Minibinder design against a Geminicoccus response regulator

The binder covers one face of a response regulator from Geminicoccus, possibly a single domain of the full protein. A helix near the target's N-terminus runs through this surface, offering a mix of hydrophobic and charged side chains, with loops along the edges. The binder is a helical protein of 88 residues.

Target sequence: MTLGSAELVILLVEDDPIILLDTSMTLHRLGAGRVDAALTLAEAEAFVNRQRPTVAVMDIELRDGTSFPLADRLQREGTACVFTTGHGAELPIPPDLKDLPIIAKPYDPEQLLLVLKPYLDRKAS

Starting binder sequence: MELTEEVLEFIEEILEVLDENEPEEIAEIIKKDPGAAVKILKWNVSILFRQAERAKEDGFTDLYKKFKKFAEKWGEEYIEKAEEEAAQ

All structures and outcomes here come from computation, and no affinity has been measured. Each round makes one replacement in the baseline, the best binder up to that point.

Round 1. The replacement modeled is Arg54Leu, and it appears to leave binding essentially unaffected. Arg54, in the binder's second helix, lies close to the target's Arg29, which is also positive. Leucine removes that like-charge pairing but only grazes Arg29, suggesting that the repulsion costs little. The baseline keeps arginine.

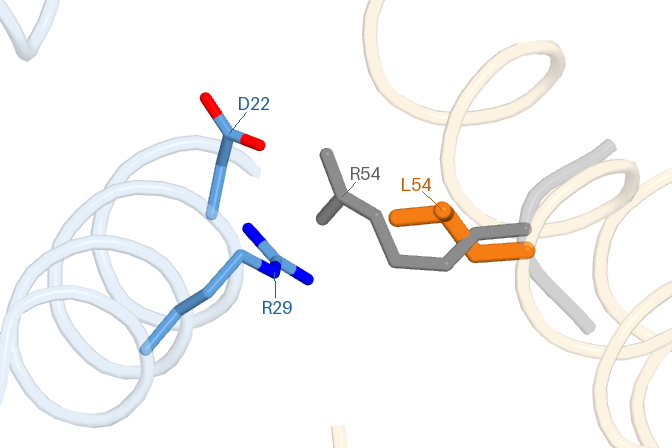
Arg54Leu beside target Asp22 and Arg29, with the old side chain in gray, the new one in orange and target residues in blue. In every panel, a dashed line is a polar contact in that particular model; a bond that most other predictions lack is treated as absent in the text.

Round 2. With Ile47His, predicted binding drops sharply. Ile47, in the second helix, rests against the target's Ile18, Ile19 and Asp22. The variant cannot be placed reliably on the target, probably because a flat, polar ring fits poorly where a branched hydrocarbon meets other isoleucines. Ile47 stays.

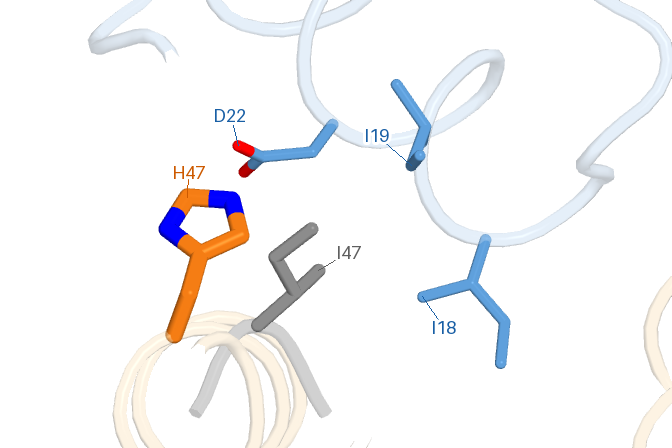
Ile47His overlaid on the baseline pose, with target Ile18, Ile19 and Asp22.

Round 3. Gln51Lys comes out as a large loss for computed binding. Gln51, one turn further along, hydrogen-bonds to the target's Asp22 and lies against its Met25. Lysine might seem a good partner for aspartate, but no dependable complex emerges. Another positive charge beside the binder's Arg50 and Arg54 may be unfavorable. Glutamine is retained.

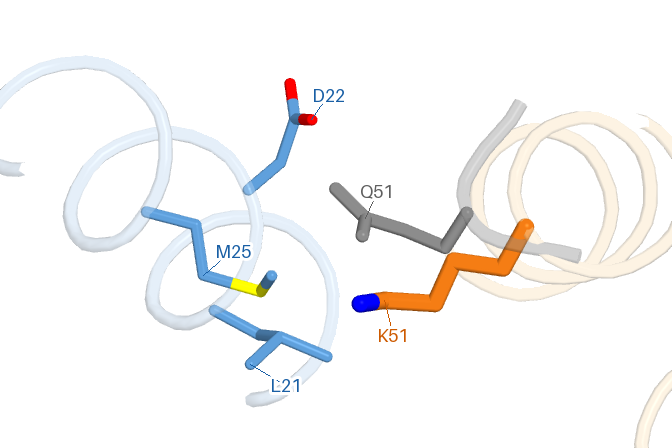
Gln51Lys overlaid on the baseline pose, with target Leu21, Asp22 and Met25.

Round 4. The binder with Leu48Met is predicted to fall far short of the baseline. Both side chains touch the target's Ile18 from the second helix. Elsewhere, binder Ile40 gains contact with target Lys105, and binder Met1 leaves target Arg29. These small shifts do not explain so large a loss. The replacement is dropped.

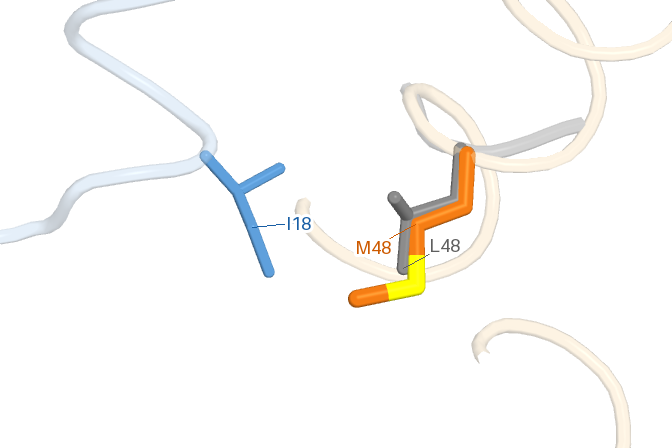
Leu48Met with target Ile18.

Round 5. Modeling Arg50Glu indicates severely impaired binding. Arg50, also in the second helix, forms a salt bridge with the target's Asp22, and the variant has no trustworthy bound pose. The likely cause is that reversing the charge turns attraction into repulsion. Arg50 remains.

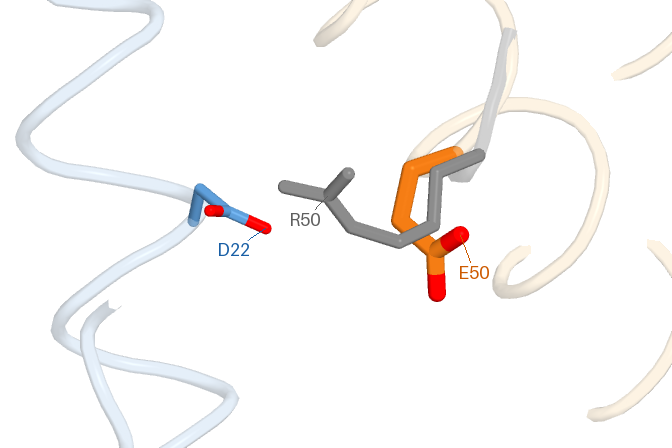
Arg50Glu overlaid on the baseline pose, with target Asp22.

Round 6. Under Asn44Met, binding falls steeply in the model. From the second helix, Asn44 hydrogen-bonds to the target's Asp16 while touching its Ile18. Methionine is longer and cannot donate that bond, which may be why the variant finds no convincing placement. The baseline is unchanged.

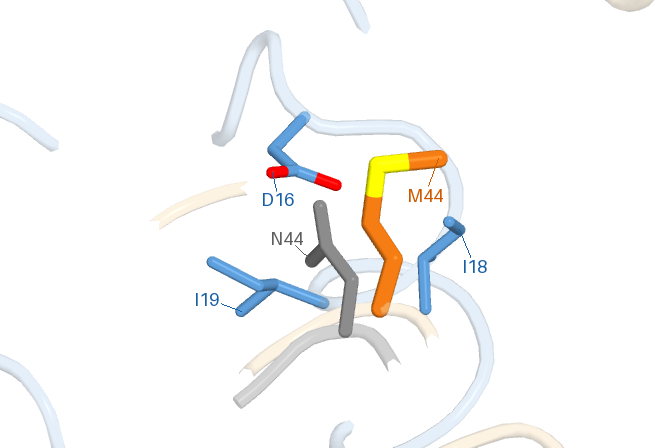
Asn44Met overlaid on the baseline pose, with target Asp16, Ile18 and Ile19.

Round 7. Arg54Pro is a major setback for predicted binding. The model gives no reliable complex. Since leucine is tolerated here, losing the arginine near target Arg29 is an unlikely cause. Proline lacks the backbone NH that a helix needs, so it probably distorts the second helix. It is not adopted.

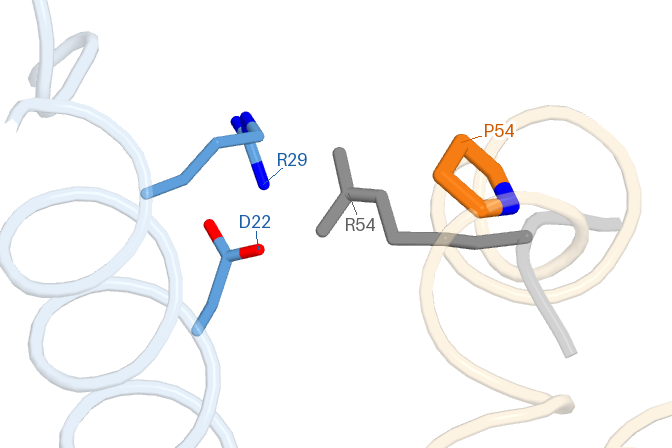
Arg54Pro overlaid on the baseline pose, with target Asp22 and Arg29.

Round 8. The binder with Asp33Glu roughly matches the baseline in computed binding. Asp33 sits in the loop between the first and second helices and just brushes the target's His87. Glutamate keeps the charge and makes no consistent target contact, so little seems to be at stake. Aspartate is kept.

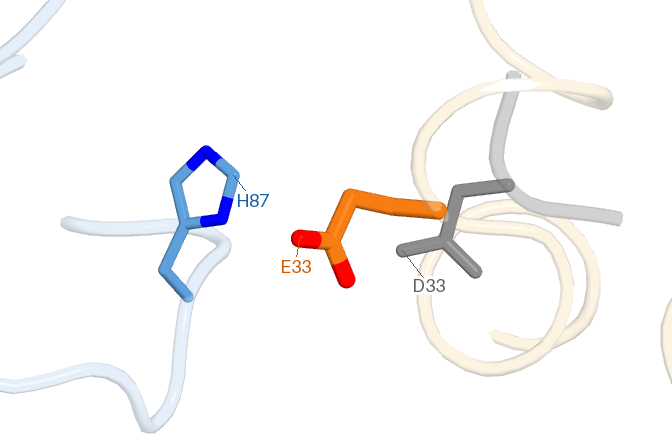
Asp33Glu with target His87.

Round 9. Val17Ile, as modeled, appears to have little effect on binding. Val17, in the binder's first helix, contacts the target's Pro17 and Leu39, while isoleucine keeps only Pro17. Binder Phe10 and Ile40 pick up target Leu20 and Lys105, respectively, and binder Met1 loses target His28. The position seems to accept either branched hydrophobic residue, and valine stays.

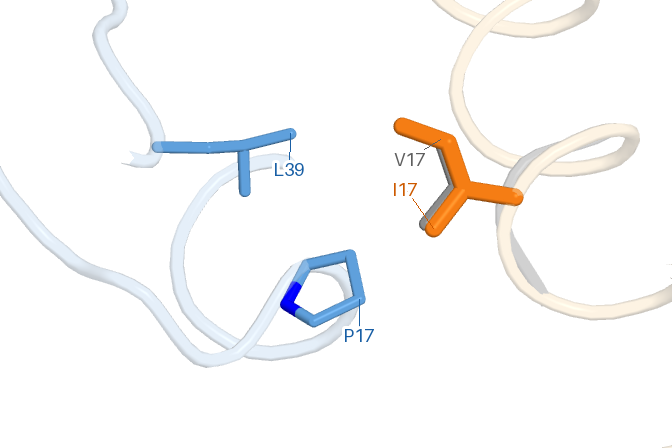
Val17Ile with target Pro17 and Leu39.

Round 10. With Trp43Phe, binding declines greatly according to the model. Trp43 reaches from the second helix across the target's Ile19 and its loop residues Lys105, Pro106 and Tyr107. The smaller phenylalanine reaches only Pro106. Binder Asn44 also loses its hydrogen bond to target Asp16, and binder Ile47 comes away from target Ile19. New contacts from binder Val7 and Glu22 do not make up the loss, suggesting that the broad indole ring helps seat the whole second helix. Tryptophan is retained.

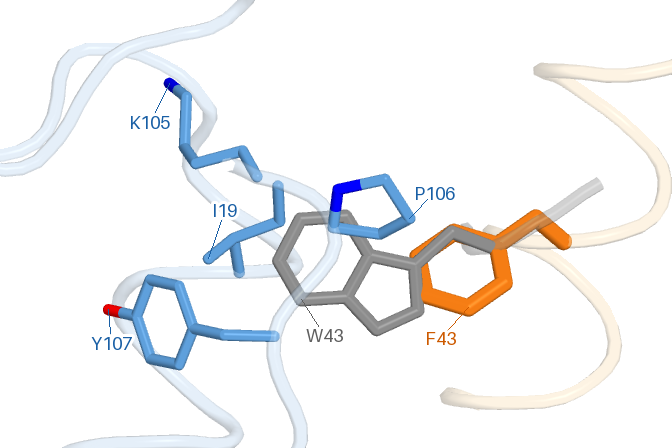
Trp43Phe with target Ile19, Lys105, Pro106 and Tyr107.

Round 11. Phe10Thr makes little difference to predicted binding. Phe10, in the first helix, lies on the target's Leu21, Ser24 and Ala37, whereas threonine has no lasting target contact. Meanwhile, binder Val7 takes over target His28 from binder Met1, and binder Glu22 meets target Pro17 and forms a salt bridge with target Arg63. These adjustments may offset the missing ring. Phe10 stays.

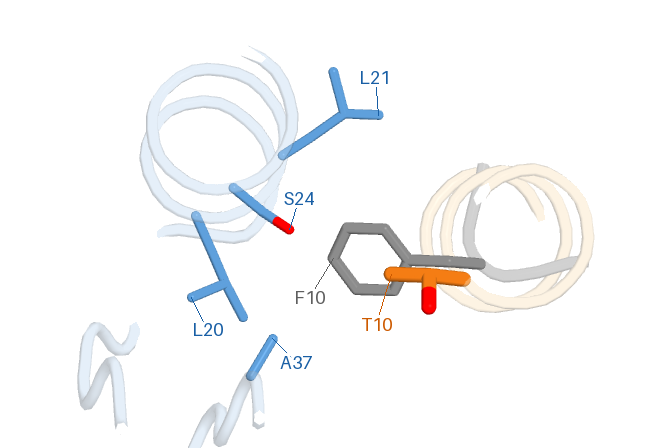
Phe10Thr with target Leu20, Leu21, Ser24 and Ala37.

Round 12. The binder with Glu25Arg is predicted to outbind the baseline. Glu25, in the first helix, forms a salt bridge with the target's Arg63. Arginine instead pairs with the target's acidic loop residues Asp15 and Asp16, and lies against Asp16 and Arg63. Binder Glu22 now touches target Pro17. Engaging the aspartates apparently outweighs the new like-charge approaches, of Arg25 to target Arg63 and of binder Glu22 to target Asp16. This variant becomes the baseline.

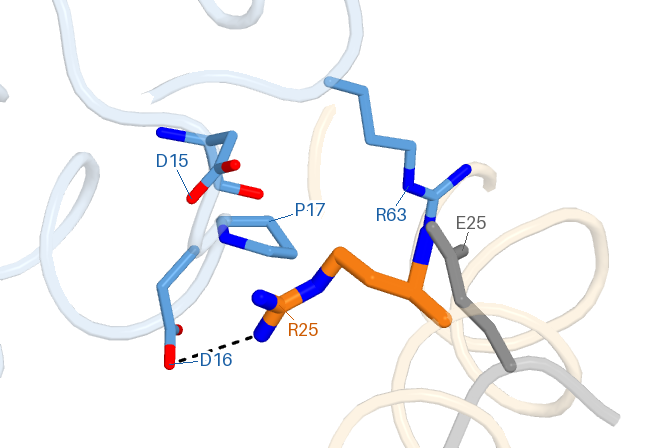
Glu25Arg with target Asp15, Asp16, Pro17 and Arg63.

Round 13. Val7Glu is modeled next and appears to enhance binding. Val7, early in the first helix, hardly reaches the target's Met25. The longer glutamate lies along target Met25 and His28 and forms a salt bridge with target Arg29, so both its reach and its charge probably help. Binder Met1 and Glu2 gain backbone hydrogen bonds to Arg29, and binder Arg25 settles against target Asp15. Binder Gln51 gives up target Asp22 and Met25, so its hydrogen bond seems dispensable in this design. Glu7 joins Arg25 in the baseline.

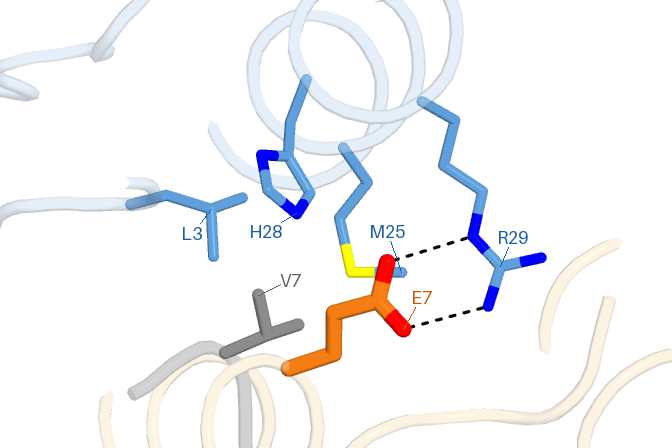
Val7Glu with target Leu3, Met25, His28 and Arg29.

Round 14. With Glu2Asp, computed binding holds about steady. Either residue, in the binder's N-terminal loop, makes a backbone hydrogen bond to the target's Arg29. Shortening the side chain presumably matters little because the bond runs through the main chain. Glu2 is kept.

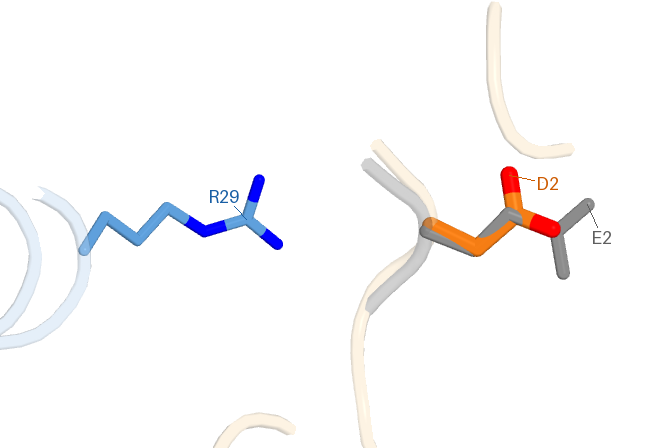
Glu2Asp with target Arg29.

Round 15. Ile47Trp amounts to a heavy loss in predicted binding. Like histidine earlier, it yields no credible pose in place of isoleucine's contacts with target Ile18, Ile19 and Asp22. Tryptophan is largely hydrophobic, so polarity alone is unlikely to explain both results. The space probably suits a compact aliphatic side chain better than a ring. Ile47 remains.

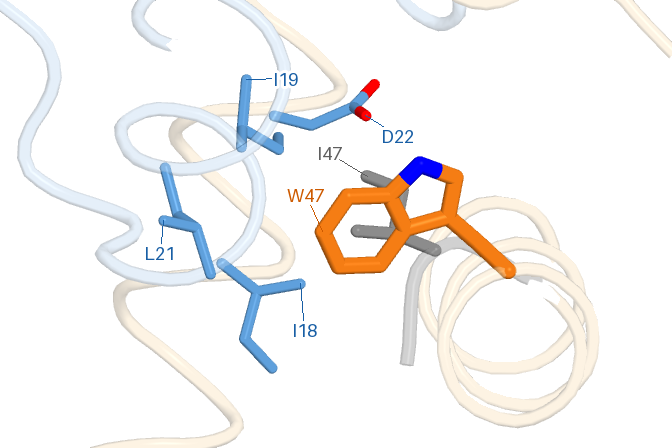
Ile47Trp overlaid on the baseline pose, with target Ile18, Ile19, Leu21 and Asp22.

Round 16. The binder with Phe10Met badly underperforms the baseline in the prediction. In this baseline, Phe10 touches the target's Met1 and Leu3 as well as Leu21, Ser24 and Ala37. With methionine, the binder's placement is uncertain. The ring may have become more important since threonine was tolerated, but the baselines differ and the contacts do not settle the cause. Phenylalanine is retained.

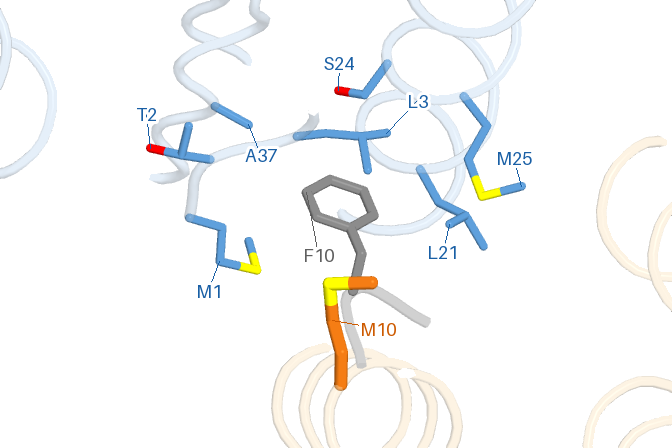
Phe10Met overlaid on the baseline pose, with target Met1, Thr2, Leu3, Leu21, Ser24, Met25 and Ala37.

The best design overall carries Glu25Arg and Val7Glu. It is predicted to bind far better than the starting binder, and its interface is modeled with confidence.

Final binder sequence: MELTEEELEFIEEILEVLDENEPERIAEIIKKDPGAAVKILKWNVSILFRQAERAKEDGFTDLYKKFKKFAEKWGEEYIEKAEEEAAQ

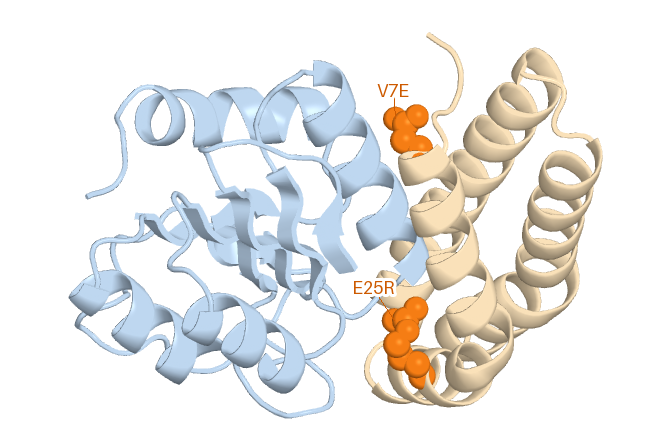
The whole final complex, with the target in pale blue, the binder in pale orange and side chains that differ from the start as orange spheres.

For this target, the predictions favor a closely fitted second helix. Binder Trp43 supplies a broad ring across target Ile19 and the Lys105 to Tyr107 loop, and binder Ile47 and Leu48 supply branched hydrophobic side chains against target Ile18. Beside them, the target's Asp16 is served by a short hydrogen-bond donor, Asn44, and its Asp22 by a positive charge, Arg50.

On the first helix, the predictions favor complementary charges toward either end: arginine at binder position 25 for target Asp15 and Asp16, and glutamate at position 7 for target Arg29. Phe10 is the safest choice between them, while binder positions 2, 17 and 33 tolerate the conservative replacements tried. The models argue against rings at binder position 47, a smaller ring at 43, methionine at 10, 44 or 48, an acid at 50, lysine at 51 and proline at 54.